Substitutions in an antibody Fv modelled against a winged helix-turn-helix regulator

The target was a bacterial winged helix-turn-helix transcriptional regulator: MSRSAADESVFQAIACPTRRALLDVLMLGESNVSSLVASLDVTQSAVSQQLGVLKSAGLVEERSEGRFRYYRLRVEPLSEVDAWLSRYRAHMERQLDALGHLLDTMPDEPEDTAQRDRKKPSKPRKAGTR

The starting antibody Fv, numbered sequentially along each chain, was: VH: EVQLVQSGAEVKKPGSSVKVSCKASGGIFRDYITSWVRQAPGQGLEWMGGYTPIIGTANYAQKFQGRVTITADESTSTAYMELSSLRSEDTAVYYCARRLTGSPDPSLEDEFRIMYWGQGTLVTVSS VL: DIQMTQSPSSLSASVGDRVTITCRASQSIEKFLNWYQQKPGKAPKLLIYDATSLQSGVPSRFSGSGSGTDFTLTISSLQPEDFATYYCQQKYNGTRTFGQGTKLEIK

Folding the sequences together gives this model.
């Protein structure tokens, strides 16, 4: 191969809906091309082409068993995507904390208290990950 | 439970087109592959094509390539099949059916094989 | 497209009989073949998937065999509820073509 699998951009590899669908299926288990075709109702050539791109990006690894080739997910390169998203997640959490503080300091309206209590157990608001 | 409701019966003239809708309730639309299958009176099942929302593509049987268009509107959970240049041989009941996108997870295996069928839409082509 | 040819087109049999229906693919489809049962006015029901695997809730008198191009559905001892039309379906190449069907009738 003229390029190493680690040299390909993970972001470009996951930009294609077909490649993301392949990763979703492989997250649930190792598969060969024919099983991926049957899972997604796409052509063998499309699956094979997209697996090649994913392999070059290090997101899947191939093994051979007789005449059949099997692919499994490699999650390690996805850490680049997670690191990138972490900055945006932190920004959003700060915005939600600011909104929550505003809402907690506002007076309650009588009609609001006739509905569901906002203190009832719900997903907690978090001030970031600390 | 997943349910599929198709548009009502239609009578069409040769050379025209028909567009059958299939509205899904239950489940998340993008998680299901939709298939279109027809059955002419007294005849067998004939797969026309399918749509895979997670990828956004359709596949067609060669016999219908060029005459059939399968689309979807995720915002309304509705799949569509349009068949053009109708002939009398196209008189049939047209079914939509859907299944979850396949999974090798054994705990979900039966669920991914279950096919949910619409009630069928009779399309009659006559002059 | 992969052509699926079933044999016979129709078959008459009695309760208790052993019945064999065959399906031939125009090219190898490995094990990627389903068998369905359809009764009049009803949606098709999956019996056998991946050529040989029995779907949950299907009686053990149904069995499938074969791989590659030649496949067989066997009903070991017919019951009154087994009179129906049977279809094979390939799922190998992104399409899902059916065989033409085999109508199984009471003799």

The starting site comprised target Thr18 and Ala21, a helical stretch from Ser34 to Leu40, and the loop residue Asp41. Heavy-chain isoleucines covered its nonpolar part, while heavy-chain Arg99 and light-chain Arg96 formed salt bridges with target Asp41. All structures and binding changes came from computed predictions of each variant's interface, not from measurement.

In the first step, light-chain Glu30→Asp lowered predicted affinity. The glutamate had grazed target Ser34 and Phe68, and the variant could not be placed reliably on the target. Aspartate keeps the charge on a shorter side chain, so reach may have mattered. The starting design remained the template, the best design so far on which each step was built.

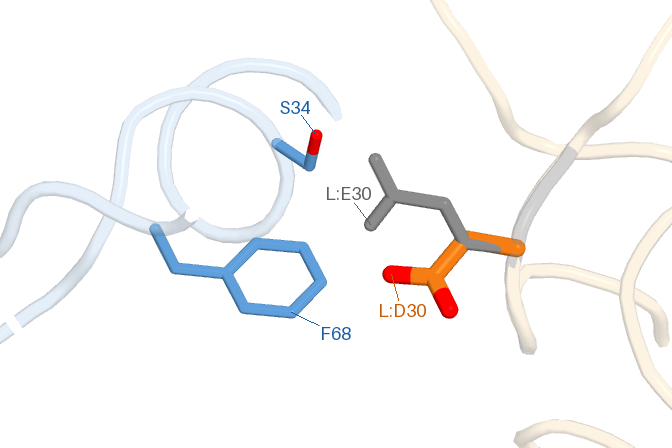
Light-chain Glu30→Asp is overlaid on the earlier pose near target Ser34 and Phe68, with the old side chain gray, the new one orange and target residues blue. These views use one predicted model apiece and draw its polar contacts as dashes; a bond that most other predictions lack is treated as absent in the text.

Heavy-chain Thr101→Ile / light-chain Phe32→Tyr underperformed in silico and was dropped. The threonine had lain at the edge of target Ser39 and Leu40, and the phenylalanine had rested against target Ser34, Ser35 and Ala38. An added hydroxyl might crowd that helix, but no dependable complex emerged, and neither substitution was tested alone.

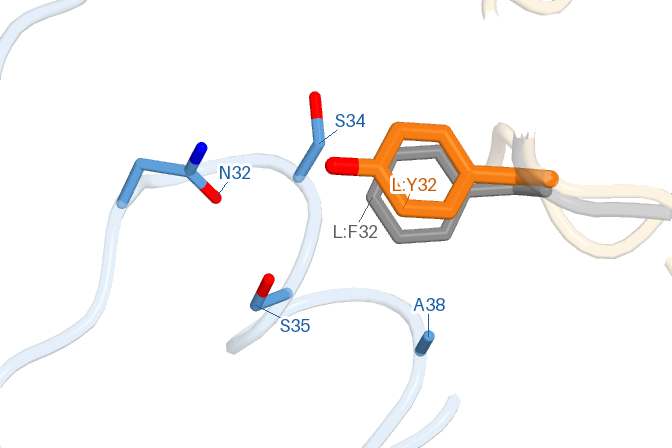
Light-chain Phe32→Tyr is overlaid on the earlier pose beside target Ser34, Ser35 and Ala38.

For heavy-chain Pro104→Val / light-chain Tyr92→Val, the predicted effect was negative, and the template stood. The proline had made marginal contact with target Leu28, as had the tyrosine with target Ser34, Val37 and Gln44. The variant's placement was uncertain, so its contacts offered no explanation.

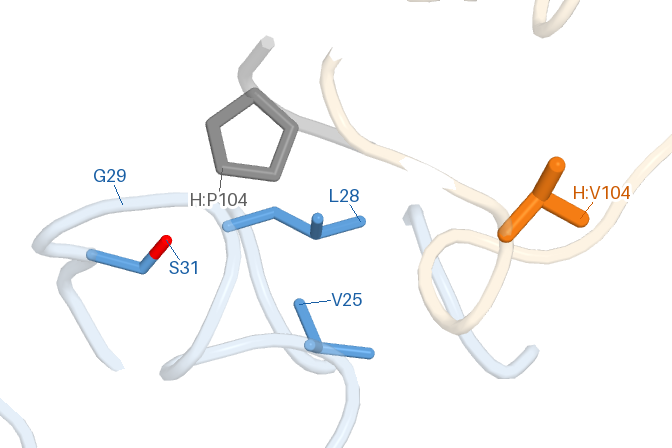
Heavy-chain Pro104→Val is overlaid on the earlier pose near target Val25 and Leu28.

Heavy-chain Glu111→Pro / light-chain Phe32→Leu raised predicted affinity and became the template. The leucine kept the ring's contacts with target Ser34 and Ser35 but gave up Ala38, while heavy-chain position 111 had no stable partner before or after. Elsewhere, heavy-chain Phe112 met target Val25, and light-chain Glu30 gained a hydrogen bond to target Asn32. Proline may have stiffened CDR-H3, or the smaller leucine may have fitted the helix better; their contributions could not be separated.

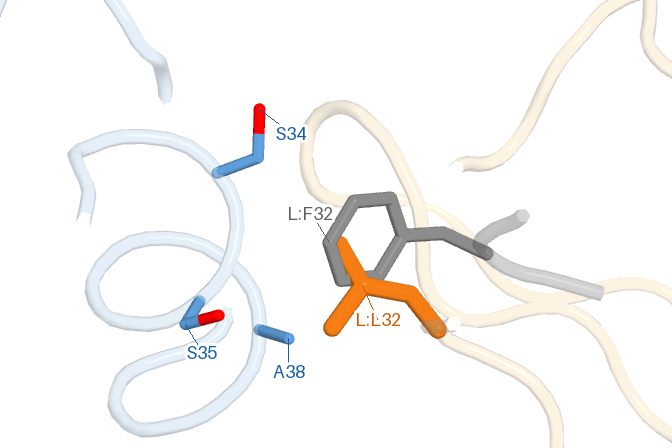
Light-chain Phe32→Leu is shown with target Ser34, Ser35 and Ala38.

Heavy-chain Ile54→Val, in CDR-H2, was predicted to be helpful and was carried forward. Isoleucine had packed against target Ala21, whereas valine, one carbon smaller, only brushed Pro17 and Ala21. Heavy-chain Ile33 and Ile55 also lost contact with target Asp41 and Val42, respectively. These losses did not explain the gain, although less bulk may have eased the loop's fit.

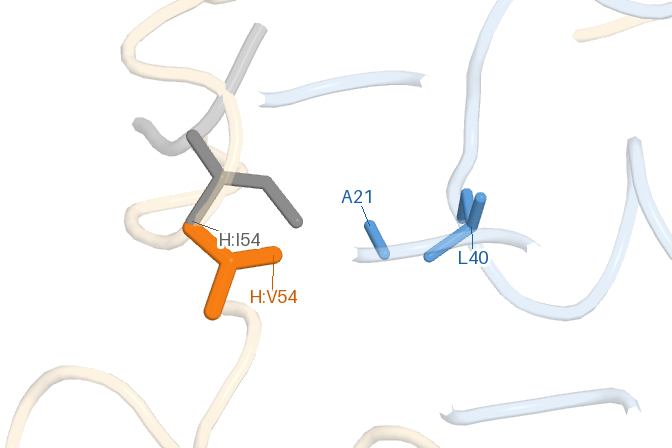
Heavy-chain Ile54→Val is shown with target Ala21 and Leu40.

Light-chain Tyr92→Val, now made alone, was expected to hurt greatly and was not kept. The CDR-L3 tyrosine had leaned on target Ser34, and valine made no lasting contact. New packing between light-chain Arg96 and target Asp41 did not compensate. A short, branched side chain probably could not span the distance that the ring had covered.

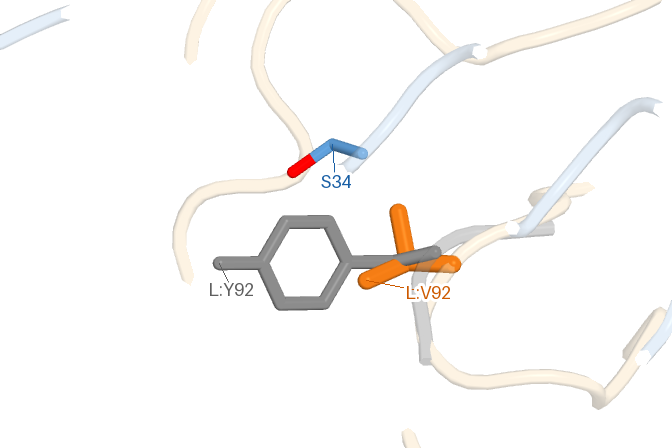
Light-chain Tyr92→Val is shown with target Ser34.

Predicted affinity was much lower with light-chain Glu30→Tyr / Gly94→Tyr, leaving the template unchanged. The glutamate had hydrogen-bonded to target Asn32 and Ser34 and lain against Phe68, while the glycine had skirted target Val37, Asp41 and Val42. No reliable arrangement was found for the variant. Loss of the polar contacts or crowding at the glycine position could each have been responsible.

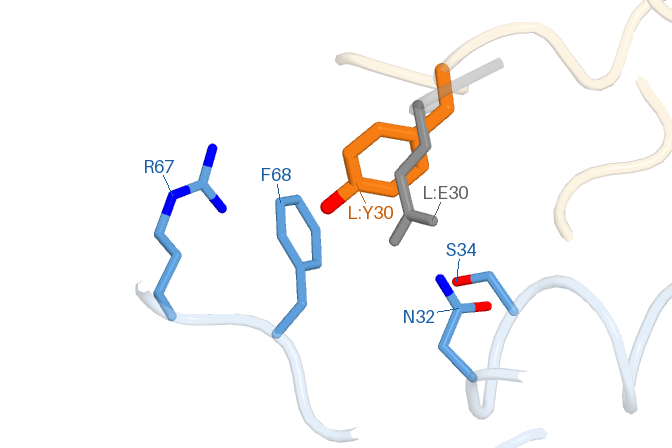
Light-chain Glu30→Tyr is shown with target Asn32, Ser34 and Phe68.

Light-chain Tyr92→Trp had a negative predicted effect and was set aside. Tryptophan preserved the contact with target Ser34, and light-chain Asn93 and Gly94 gained hydrogen bonds to the target backbone at Gln44 and Val42. However, light-chain Leu32 moved from target Ser35 to Ala38, and light-chain Arg96 lost its bond to the Ala38 backbone. An aromatic ring thus seemed better tolerated than valine, but the larger one apparently displaced its neighbours.

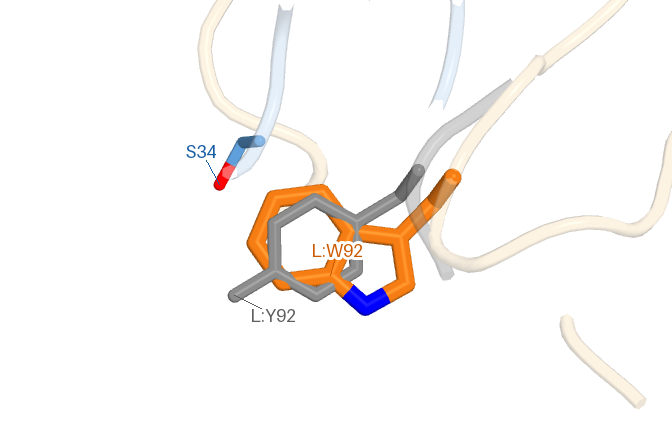
Light-chain Tyr92→Trp is shown with target Ser34.

Heavy-chain Pro104→Ile outperformed the template in silico and replaced it. The proline had sat against target Asp24 and Met27; in a shifted pose, isoleucine only grazed target Leu28 and Lys126. Nearby, heavy-chain Gly102 gained a backbone-to-backbone hydrogen bond with target Ser39, and heavy-chain Ser103 took over the contact with Asp24. The benefit may therefore have come from freeing the CDR-H3 backbone. Valine here had been tried only alongside light-chain Tyr92→Val, which could have masked a similar effect.

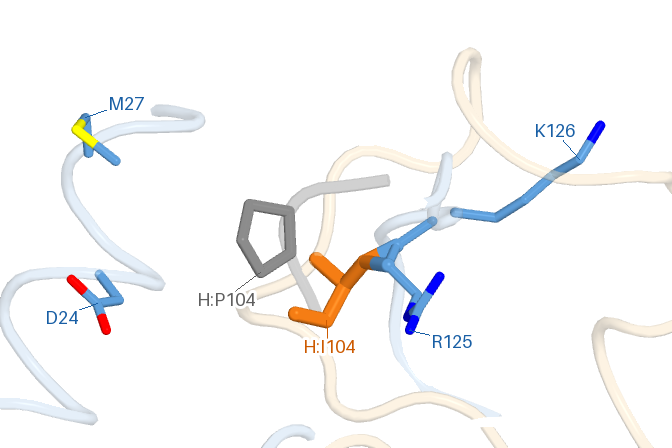
Heavy-chain Pro104→Ile is shown with target Asp24, Met27 and Lys126.

Heavy-chain Pro111→Val / Ile114→Gln was predicted to be very harmful and was discarded. Position 111 again had no stable partner, and glutamine lost the isoleucine's packing against target Arg130. The pose moved, with light-chain Leu32 leaving target Ser35 and light-chain Arg96 settling against target Asp41. The cause may have been lost loop rigidity, lost nonpolar contact or both.

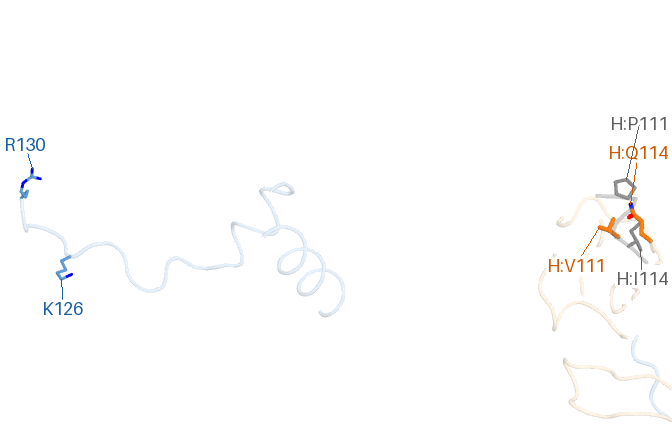
Heavy-chain Pro111→Val / Ile114→Gln is shown with target Lys126 and Arg130.

Heavy-chain Leu100→Ser / Gly102→Asp gave lower predicted affinity and was not adopted. Neither residue at position 100 engaged the target steadily, and aspartate lost the glycine's backbone bond to target Ser39. In the altered pose, heavy-chain Arg113 and light-chain Asp50 gained hydrogen bonds to target Arg130 and Thr129, respectively. Glycine allows backbone shapes that other residues resist, which the Ser39 bond may have required.

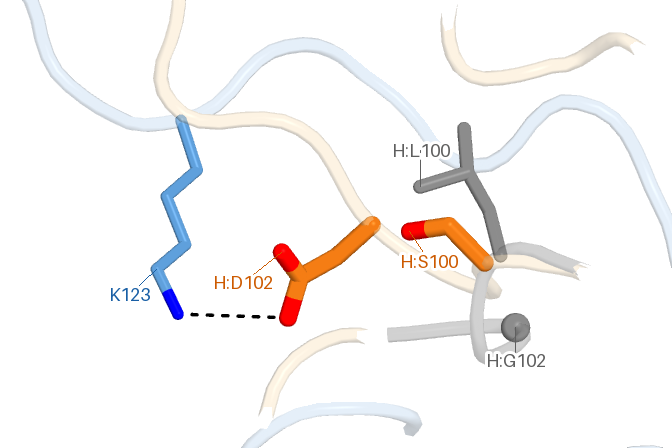
Heavy-chain Leu100→Ser / Gly102→Asp is shown near target Lys123, with the old binder overlaid on the new pose.

The predicted effect of heavy-chain Gly27→Glu was strongly negative, so glycine stayed. Neither residue held a target contact at this CDR-H1 position, yet the pose changed. Heavy-chain Ile55, Gly102 and Ser103 lost target Leu40, Ser39 and Asp24, respectively. Heavy-chain Asn59 gained a bond to the target Asp41 backbone, and heavy-chain Phe112 met target Asp24 and Val25. The effect was presumably indirect, perhaps through loop shape.

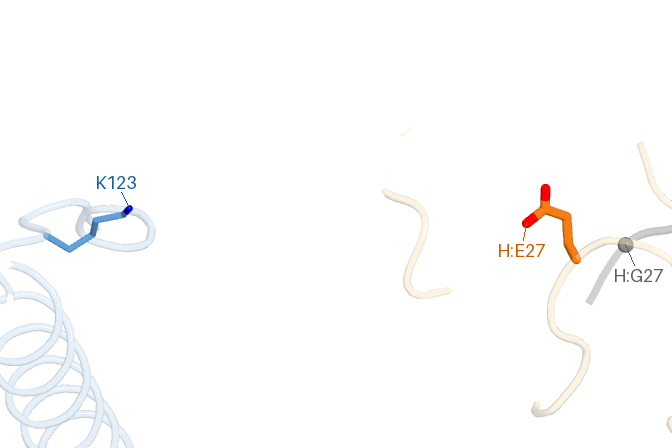
Heavy-chain Gly27→Glu is shown with target Lys123.

Heavy-chain Asp31→Thr / Asp105→Glu underperformed by a wide margin in silico and was dropped. Position 31 had no persistent contact in either form, and glutamate lost the light contacts of Asp105 with target Leu28 and Pro124 to Lys126. The binder shifted much as in the preceding step: heavy-chain Asn59 and Phe112 gained contacts, while Gly102 and Ser103 released target Ser39 and Asp24. The repetition suggested that this exchange was unfavorable.

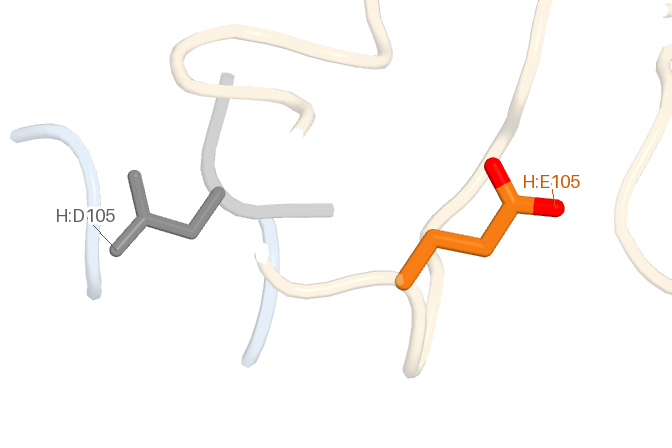
Heavy-chain Asp105→Glu is shown with the old binder overlaid on the new pose and no target residue close enough to draw.

Heavy-chain Arg99→Lys sharply lowered predicted affinity, and arginine was retained. It had formed a salt bridge with target Asp41, hydrogen-bonded to the backbones of target Ala38 and Arg130, and packed against Arg130. Lysine kept none of this, and the pose moved. Charge alone appeared insufficient, probably because arginine's flat guanidinium group can bridge several acceptors over a wider span.

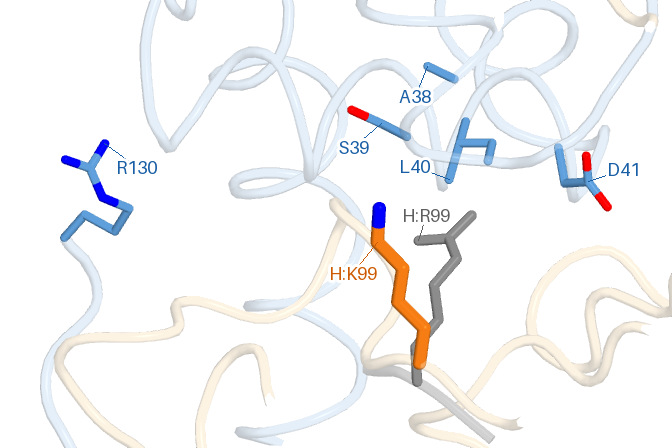
Heavy-chain Arg99→Lys is shown with target Ala38, Asp41 and Arg130.

Heavy-chain Glu109→Tyr / light-chain Asn93→Asp was expected to help and became the template. The glutamate had lacked a stable partner, whereas tyrosine lay against Asp117 and Arg118 in the target's C-terminal tail. The light-chain aspartate remained peripheral, brushing target Thr43 and Gln44 as well as Val37. Heavy-chain Asp31 gained a salt bridge with target Arg118, and heavy-chain Gly27 and Asn59 gained hydrogen bonds to target Asp117 and Asp41, respectively. The ring plausibly gave the tail a surface to settle on, though neither substitution was isolated.

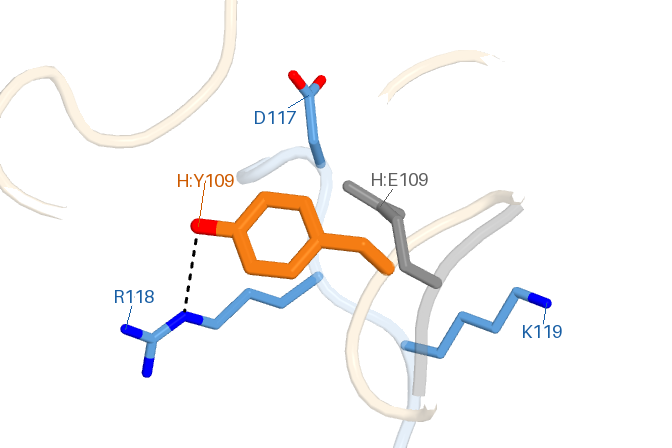
Heavy-chain Glu109→Tyr is shown with target Asp117, Arg118 and Lys119, with the old binder overlaid on the new pose.

Heavy-chain Ile55→Trp / Ser103→Phe had a large negative predicted effect and was rejected. Tryptophan kept target Thr18 and Leu40, lost Ala21, and reached Leu22, Val42, Ala46 and Gln50. Phenylalanine, like serine, contacted target Asp24. The pose shifted, however, and heavy-chain Gly27, Ile28 and Asp31 lost their hold on target Asp117 and Arg118. The added bulk seemed to buy local packing at the expense of the tail.

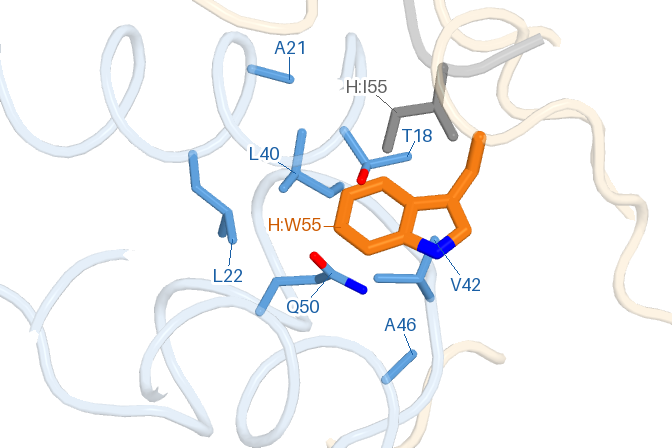
Heavy-chain Ile55→Trp is shown with target Thr18, Ala21, Leu22, Leu40 and Val42.

Heavy-chain Thr101→Leu / Leu108→Tyr was predicted to be harmful and was not kept. Leucine at 101 turned a glancing contact with target Leu40 into packing. Tyrosine at 108, however, lost the former leucine's contacts with target Arg118 and Pro121 and its backbone bond to Lys119. Heavy-chain Gly27, Ile28 and Tyr109 also lost tail contacts, and these losses probably outweighed the gain at the helix.

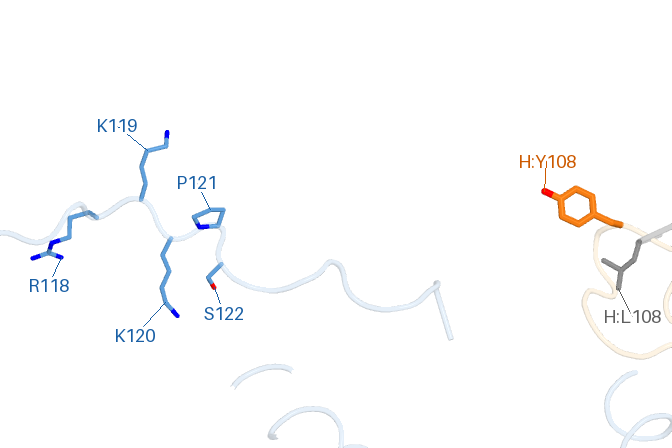
Heavy-chain Leu108→Tyr is shown with target Arg118, Lys119 and Pro121.

The best design carried heavy-chain Ile54→Val / Pro104→Ile / Glu109→Tyr / Glu111→Pro and light-chain Phe32→Leu / Asn93→Asp. Its predicted affinity was far higher than that of the starting design, and its interface was modelled with confidence. Its sequence was: VH: EVQLVQSGAEVKKPGSSVKVSCKASGGIFRDYITSWVRQAPGQGLEWMGGYTPVIGTANYAQKFQGRVTITADESTSTAYMELSSLRSEDTAVYYCARRLTGSIDPSLYDPFRIMYWGQGTLVTVSS VL: DIQMTQSPSSLSASVGDRVTITCRASQSIEKLLNWYQQKPGKAPKLLIYDATSLQSGVPSRFSGSGSGTDFTLTISSLQPEDFATYYCQQKYDGTRTFGQGTKLEIK

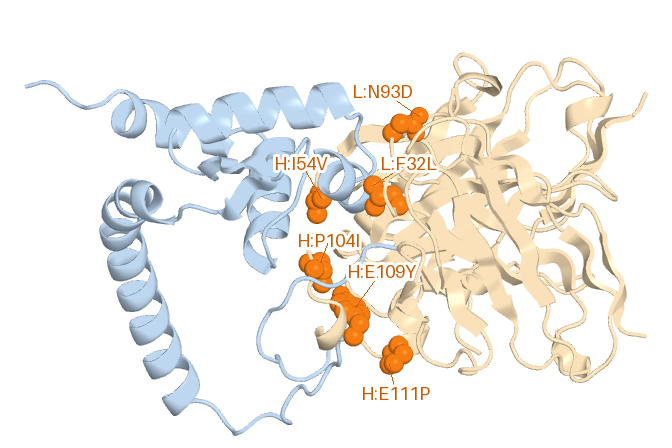
The final complex is shown with the target pale blue, the binder pale orange and side chains that differ from the start as orange spheres.

Overall, the predictions favored a binder that held both the target's Ser34 to Asp41 segment and its tail. Heavy-chain Arg99 and light-chain Arg96 anchored target Asp41 and the Ala38 backbone, while the aliphatic heavy-chain Ile33 and Ile55 covered target Leu40, with a smaller valine preferred at heavy-chain 54. Around target Ser34, the favored light-chain residues were glutamate at 30, tyrosine at 92 and, on paired evidence only, leucine at 32. In the heavy chain, glycine at 102 and isoleucine at 104 accompanied the backbone bond to target Ser39, and the acidic Asp31, aliphatic Leu108 and Ile114, and aromatic Tyr109 held the tail.

The predictions disfavored lysine at heavy-chain 99, glutamate at heavy-chain 27, aspartate at light-chain 30, and valine or tryptophan at light-chain 92. Paired steps also argued against large aromatic residues at heavy-chain 55, 103 and 108 and light-chain 30 and 94. New contacts generally failed to help when they came at the cost of the bonds to the target's helix backbone or the hold on its tail.